# Tuning a minibinder against a DinB-like protein

The target is a DinB-like domain-containing protein from Chloroflexota.

Target sequence: MSATDVIVSALEHNWDMVDKALEDLDDATLARQPAEECNSIAWLLWHMYRVVDTIIHAPRSKPQIWNEEGWQDKFGMSEDEGRFGYGWSAERVGAWEAPPRDILFGYAQAVQSRTRDYIGNLGSSDLELTWAPPSGQPRTVSSSLSLLVYDNIAHGGQMRTYEDFTRAWVVGALTPNASESP

Starting binder: DEEEVRKIFSDILNYAIESFASGGLSSRQAAFVLKSLVRIIRKYDPNFEFSPEEQELIDKLREAARKNRYEEI

Co-folded model of the target and the binder:
């Protein structure tokens, strides 16, 4: 059992659970905020994969799939919106024109594939390499991937919770959880 | 390499604890992160024994997942 095997397994398990939870939801449901103060499933999915895209490319100074494969244009988003959606208000999430399912999951699948190839080829010495994000504090590749796993699991759990609320919303059952944030 | 795996889990647990302390992670999210991590390690090694330091981190996050928010100020 290697560290990279554990990392890939954790990410893929989370992605598979999310994919299954969302497979029957239409574009309108994916874009809906369960409550006024909440993110949408579409935003959470976009945010999650933007973080993955960043973490697997920035330490190597490689361009993200977001830009290199034209996903920014397909999402209809500007460069200013390239900060993972960090700091977006619930009002901005509600005003956001989320892309159709095909575009959203197309980006997700492209990121998943690149991540599997990247992490699957890392050796132990690669994990100890350091890099400095724009915020300035040096990090190891290992620490960055640990942050990635944490972030993805937390957001994956949140999307699964939103899916439960959304189905209950359709039948009129639940009060949304307004206190949860990314 | 078991030592690398332990470092990965320790780092993830610390990120979760820091996020909870700063208000960036709810009790429900903390419970889910903990449950997911334990499940993954048990899948690879059903007999994996957490060190006392790792168990302390797990206990901190477990307690955070159970605590009533009213007691936090």
């Amino acid at each position: 059992m290697s560290a990279t095997d554990v990392i890939v397994s954790a990410l893929e398990h989370n992605w598979d659970m999310v994919d299954k939870a969302l497979e029957d939801l239409d574009d309108a449901t994916l874009a809906r905020q369960p409550a006024e103060e909440c993110n949408s499933i579409a935003w959470l999915l976009w945010h999650m994969y933007r973080v993955v895209d960043t973490i697997i490319h920035a330490p190597r100074s490689k361009p993200q799939i977001w830009n290199e494969e034209g996903w920014q244009d397909k999402f209809g988003m500007s460069e200013d919106e390239g900060r993972f959606g960090y700091g977006w208000s619930a009002e901005r999430v509600g005003a956001w024109e989320a892309p159709p399912r095909d575009i959203l999951f197309g980006y997700a699948q492209a990121v998943q594939s690149r991540t599997r190839d990247y992490i699957g080829n890392l050796g132990s010495s690669d994990l100890e390499l350091t890099w400095a994000p724009p915020s300035g504090q040096p990090r190891t590749v290992s620490s960055s991937l640990s942050l990635l796993v944490y972030d993805n699991i937390a957001h994956g759990g949140q999307m699964r919770t939103y899916e439960d609320f959304t189905r209950a919303w359709v039948v009129g059952a639940l009060t949304p959880n307004a206190s949860e944030s990314p | 390499d078991e030592e690398e795996v332990r470092k990965i889990f320790s780092d993830i647990l610390n990120y979760a604890i820091e996020s909870f302390a700063s208000g960036g992670l709810s009790s429900r999210q903390a419970a889910f992160v903990l449950k997911s991590l334990v499940r993954i390690i048990r899948k690879y090694d059903p007999n994996f024994e957490f060190s006392p330091e790792e168990q302390e981190l797990i206990d901190k996050l477990r307690e955070a997942a159970r605590k009533n928010r009213y007691e936090e100020i």

All structures and binding effects here are computed, not measured, and may be mistaken.

## Round 1: F9S + S26V + Q29R

The binder's Phe9 has no steady target contact, Ser26 grazes the target's Glu180, and Gln29 grazes its Ala154 and Gln158. What happens when all three change?

Result: The variant comes out far behind in the prediction, with no reliable binding pose. The contacts do not explain why, though Phe9 may support the binder's own fold.

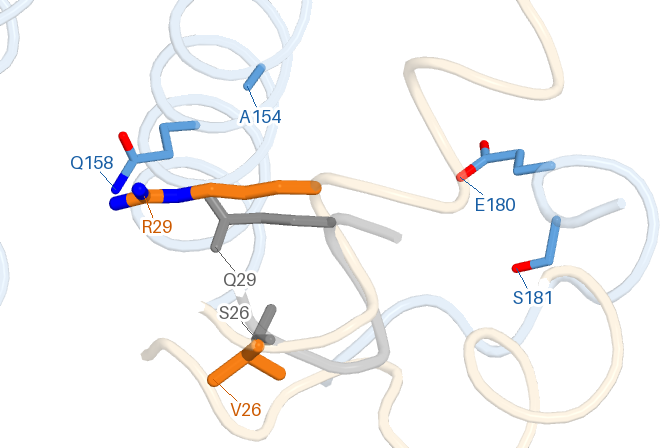
Q29R and S26V near Ala154, Gln158 and Glu180, with old side chains gray, new ones orange and target residues blue. Dashes in these pictures mark polar contacts in a single prediction; only those that persist from model to model count as bonds in the text.

## Round 2: S36Q + I40T

On the binder's second helix, Ser36 rests against the target's Ile153, and Ile40 against its Ala10. How do a longer side chain and a smaller one fare here?

Result: The pair comes out ahead in the prediction and enters the parent sequence, the design that later mutations build on. Gln36 keeps Ile153 and hydrogen-bonds to the target's His13, while Thr40 touches both Val6 and Ala10. Either added contact could help.

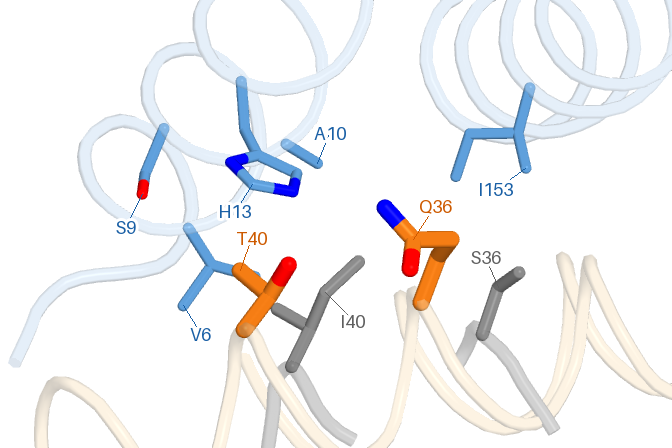
S36Q and I40T beside the target's Val6, Ala10, His13 and Ile153.

## Round 3: S19I + Q29V + Q36S

The binder's Ser19 hydrogen-bonds to the target's Tyr150, Gln29 brushes its Gln158, and Gln36 bonds to its His13. What follows from two greasier side chains and a return to serine?

Result: The prediction puts this variant far behind. Ile19 lies against Tyr150 and Val29 against the target's Ala154 and Gln158, but the bonds from positions 19 and 36 disappear. The packing probably cannot replace them.

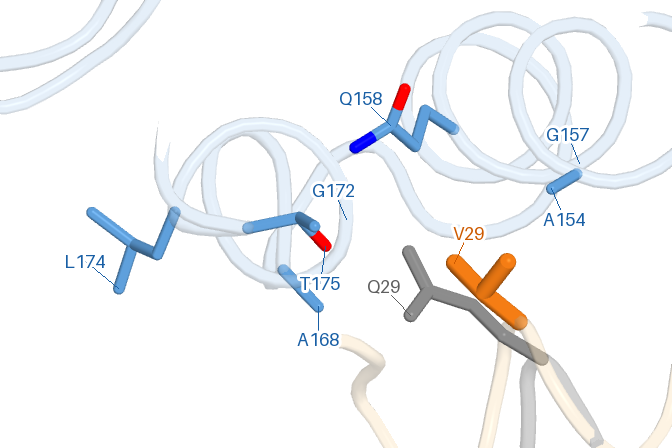
Q29V near the target's Ala154 and Gln158.

## Round 4: L25Y + R28Y

Leu25, in the binder's loop, leans on the target's Tyr150, while Arg28 skims its Glu163 and Asp164. What do two tyrosines do here?

Result: They come out behind in the prediction. Tyr25 adds packing and a hydrogen bond to the target's Asp151, and Tyr28 bonds to its Thr161. The binder shifts, however, perhaps to make room for the rings.

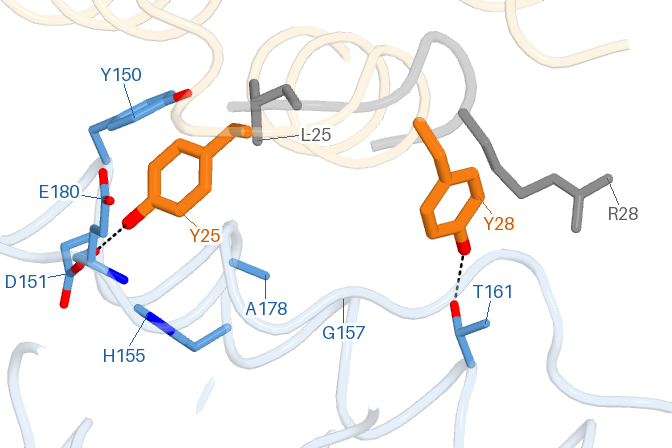
L25Y and R28Y with the target's Tyr150, Asp151, His155 and Thr161.

## Round 5: V5W + R39E

The binder's Val5 touches the target's Met1 and Val6, and Arg39 hydrogen-bonds to its His13. How do added bulk and a reversed charge play out?

Result: This design falls behind the parent sequence in the prediction. Trp5 also reaches the target's Ala3, but Glu39 hardly meets His13, and the binder's Gln36 loses its bond there. Either mutation could be responsible.

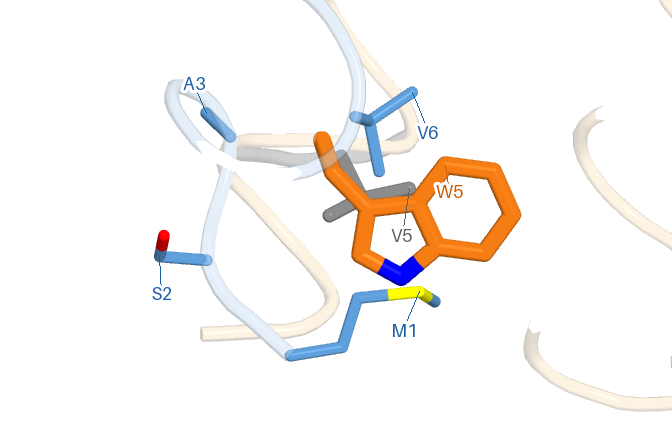
V5W against the target's Met1, Ala3 and Val6.

## Round 6: G24R + R39E

Gly24, in the binder's loop, grazes the target's Ala173 and Leu174, and Arg39 bonds to its His13. What does the charge reversal do in this company?

Result: The prediction comes out about level, and the parent sequence stays. Arg24 finds no steady partner, and Glu39 again nearly leaves His13. Arg39 thus seems dispensable, which hints that Trp5 was the costlier mutation in round 5.

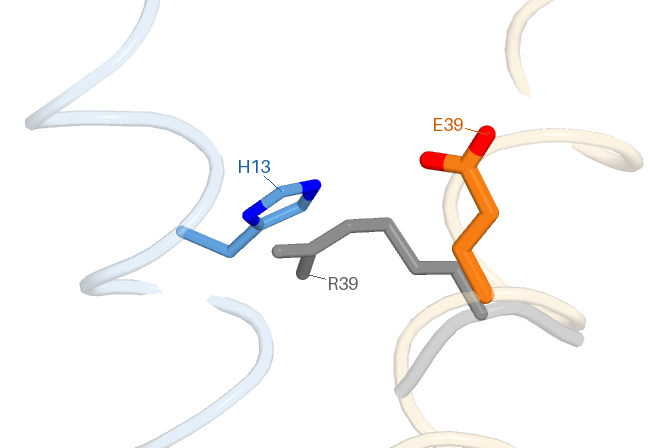
R39E next to the target's His13.

## Round 7: D1A + Q29E

The binder's Asp1 shares a backbone hydrogen bond with the target's Met1, and Gln29 brushes its Gln158 and Leu174. What if one acid is removed and another added?

Result: The variant moves ahead in the prediction and becomes the parent sequence. Ala1 scarcely touches Met1, but Glu29 packs against Gln158 and hydrogen-bonds to it, and the binder's Arg28 bonds to the target's Thr161. Glutamate suits an amide partner, so it is the likelier contributor.

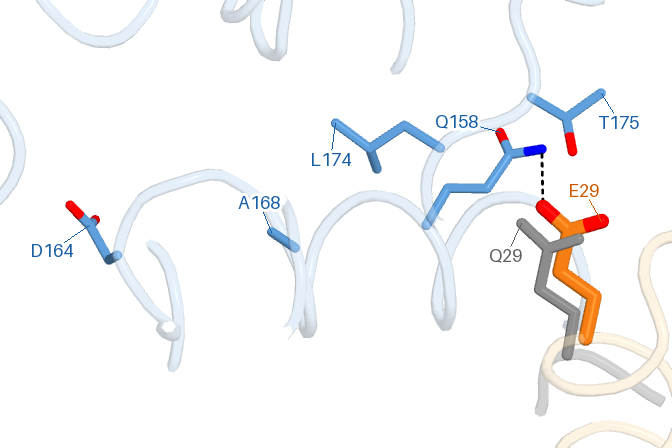
Q29E beside the target's Gln158.

## Round 8: Y15E + E29I

The binder's Tyr15 bonds to the target's Ser143 and lies across its Ser146, Leu147 and Tyr150, while Glu29 bonds to its Gln158. How does the design respond to an acid at 15 and a hydrophobe at 29?

Result: It comes out behind in the prediction. Glu15 forms a salt bridge with the target's Arg139, and Ile29 packs more widely. Those gains apparently do not repay the lost ring and hydrogen bonds.

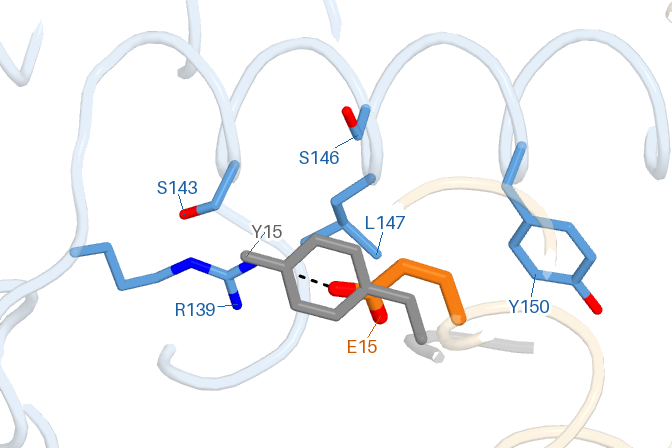
Y15E among the target's Arg139, Ser143, Leu147 and Tyr150.

## Round 9: E4D + V5N + Y44K

The binder's Glu4 bonds to the target's Ser124, while Val5 and Tyr44 cover its N-terminal stretch, including Met1 and Val6. What comes of a shorter acid and two more polar residues?

Result: In the prediction, the trio lands far behind. Asn5 bonds to the target's backbone and Lys44 to its Ser9, but Asp4 barely reaches Ser124. Shorter reach and reduced nonpolar cover may both matter.

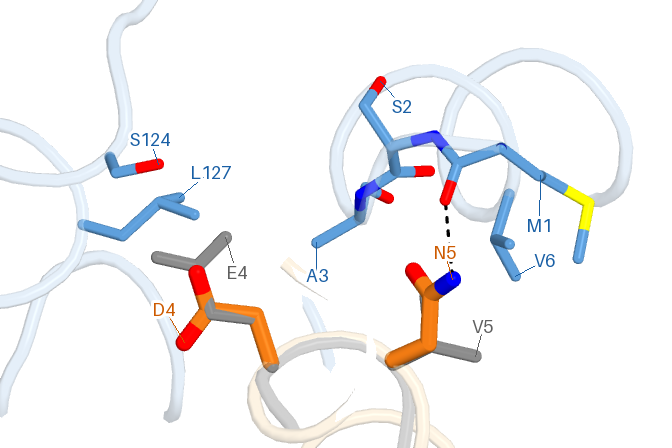
E4D and V5N near the target's Met1, Ala3, Val6 and Ser124.

## Round 10: A1L + R28V

The binder's Ala1 just brushes the target's Met1, and Arg28 bonds to its Thr161. How do two branched hydrophobes compare?

Result: They come out far behind in the prediction. Leu1 meets the target's Ser2, Val28 nearly loses Thr161, and the binder's Glu4 stops packing against the target's Ser124. Valine may be too short and nonpolar for this edge, though its effect is not isolated.

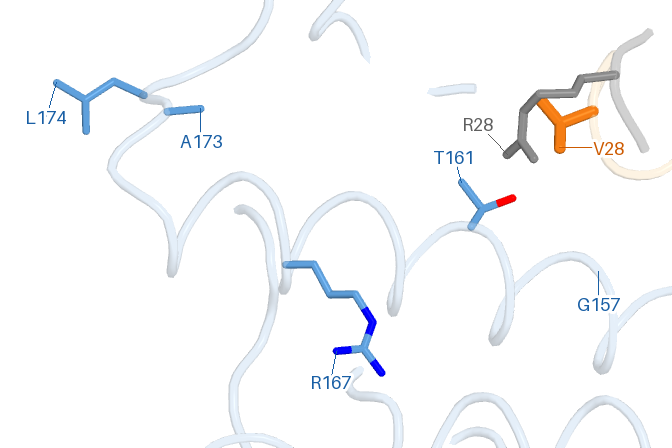
R28V near the target's Gly157 and Thr161.

## Round 11: D11T + I12Y + Y15Q

On the binder's first helix, Asp11 grazes the target's Ser143 and Ser146, Ile12 sits on its Ser146, Val149 and Tyr150, and Tyr15 covers its Leu147. What if the aromatic ring moves from 15 to 12?

Result: The design drops far behind in the prediction and finds no dependable pose. Tyr12 may crowd a snug site while Gln15 leaves a nonpolar surface exposed.

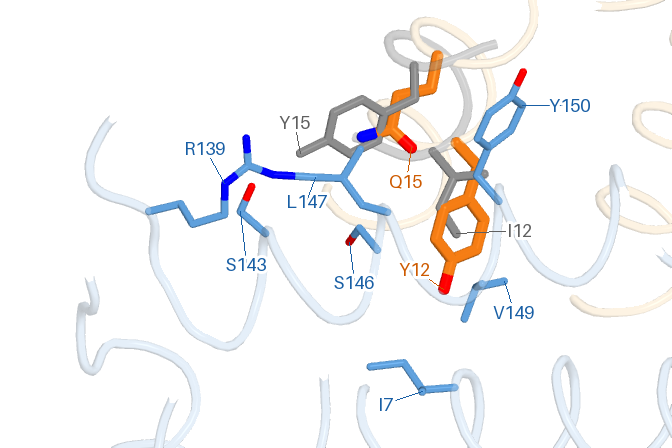
I12Y and Y15Q by the target's Ser146, Leu147, Val149 and Tyr150.

## Round 12: L25Q + E29R

The binder's Leu25 contacts the target's Tyr150, and Glu29 bonds to its Gln158. Where do an amide and a positive charge leave the design?

Result: It comes out far behind in the prediction. Gln25 has no steady contact, Arg29 meets Gln158 without bonding, and the binder shifts, taking its Ala16 off Tyr150. Uncovering that ring is a plausible cost.

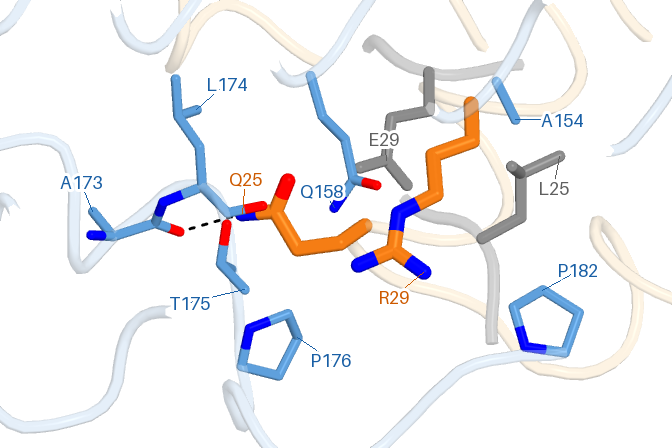
L25Q and E29R near the target's Ala154 and Gln158.

## Round 13: E4Q + Y15F + K43R

The binder's Glu4 bonds to the target's Ser124, Tyr15 bonds to its Ser143, and Lys43 grazes its Ser9. What do three conservative mutations do?

Result: Together they come out ahead in the prediction and join the parent sequence. Gln4 bonds to the target's Ser124 backbone and Glu128, an acid that glutamate might have repelled. Phe15 keeps the ring's packing without the hydroxyl bonds. Arg43 bonds to the target's Ser9 and His13, as the binder's Gln36 loses its His13 bond. No single mutation can claim the gain.

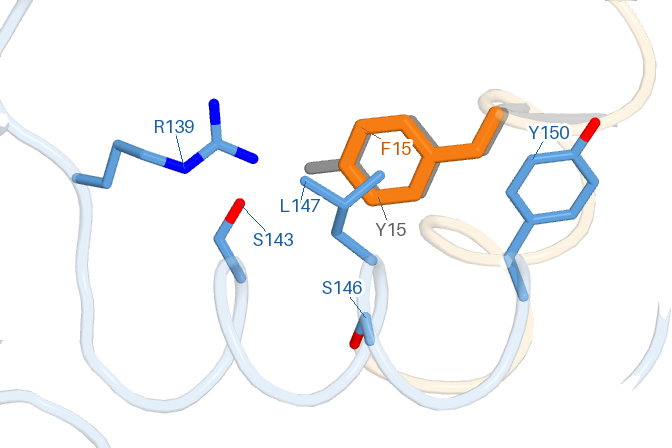
Y15F over the target's Ser146, Leu147 and Tyr150.

## Round 14: D11H + L37E + R43S

The binder's Asp11 skims the target's Ser143 and Ser146, Leu37 skims its Ile153, and Arg43 bonds to its Ser9 and His13. How does changing all three work out?

Result: The prediction places the variant behind. His11 and Glu37 pack against the residues their predecessors skimmed, but Ser43 loses steady contact. The binder's Gln36 and Arg39 return to His13, apparently without making up for Arg43.

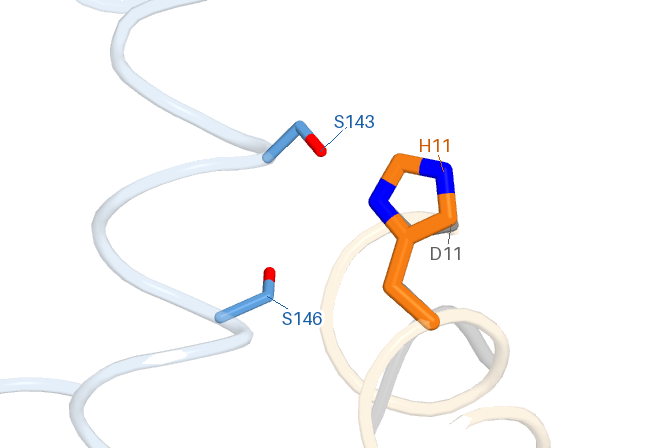
D11H beside the target's Ser143 and Ser146.

## Round 15: R6H + F32Y + D45N

The binder's Arg6 and Asp45 have no steady target contact, whereas Phe32 lies on the target's Met17, Ile153, Gly156 and Gly157. What do two peripheral changes and an added hydroxyl bring?

Result: The variant comes out roughly even in the prediction, so the parent sequence is unchanged. His6 and Asn45 stay clear of the target. Tyr32 keeps Ile153 and Gly157, suggesting that either ring can serve.

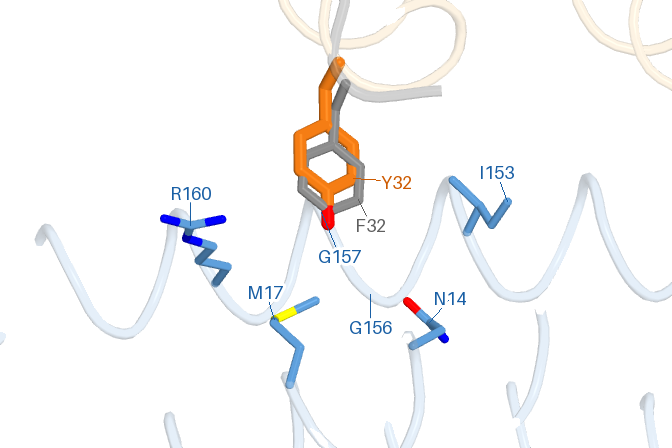
F32Y near the target's Met17, Ile153, Gly156 and Gly157.

## Round 16: D11P + A16K

The binder's Asp11 lightly touches the target's Ser143 and Ser146, and Ala16 sits against its Tyr150. What is the effect of proline and lysine in this helix?

Result: The pair comes out far behind in the prediction, with no trustworthy pose. Proline may disrupt the helix, and lysine may not fit where alanine did.

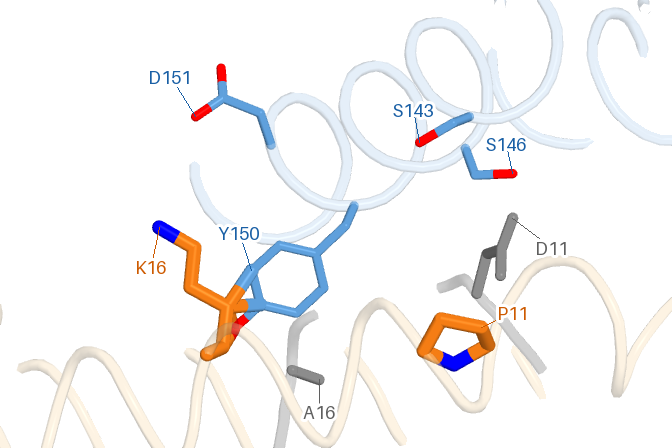
D11P and A16K near the target's Ser143, Ser146 and Tyr150.

## What this target wants from a binder

The best design comes from round 13 and carries D1A + E4Q + Y15F + Q29E + S36Q + I40T + K43R. It comes out far ahead of the start in the prediction, with a confidently modelled interface.

Final binder: AEEQVRKIFSDILNFAIESFASGGLSSREAAFVLKQLVRTIRRYDPNFEFSPEEQELIDKLREAARKNRYEEI

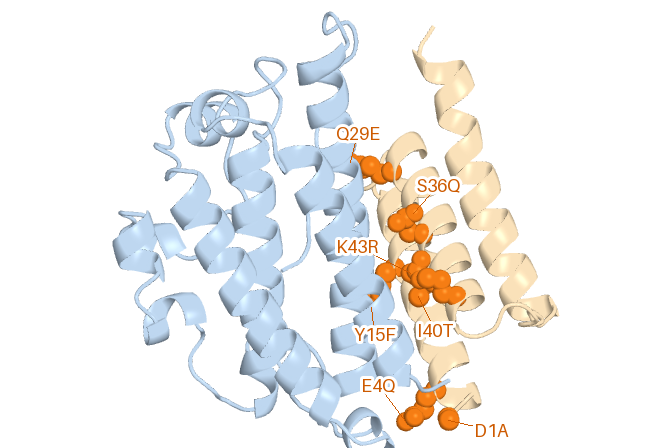
The final complex, with the target pale blue, the binder pale orange and side chains that differ from the start as orange spheres.

The predictions favor a largely nonpolar center. The binder's Ile12, Phe15, small Ala16, Leu25 and Val33 surround the target's Tyr150, with Ser19 supplying a hydrogen bond. An aromatic ring at binder position 32 covers the target's Ile153 and Gly157, flanked by Gln36. The binder's Val5, Ile8, Thr40 and Tyr44 cover the target's N-terminal stretch.

At the edges, the predictions favor polar side chains long enough to bond: Gln4 to the target's Ser124 and Glu128, Glu29 to its Gln158, and Arg43 to its Ser9 and His13.

They disfavor designs that put bulk at binder positions 5, 12, 16 or 25, proline in the first helix, a polar non-aromatic residue at 15, arginine or a hydrophobe at 29, or a short side chain at 4, 28 or 43. These mutations always came in combination, so each warning is an inference.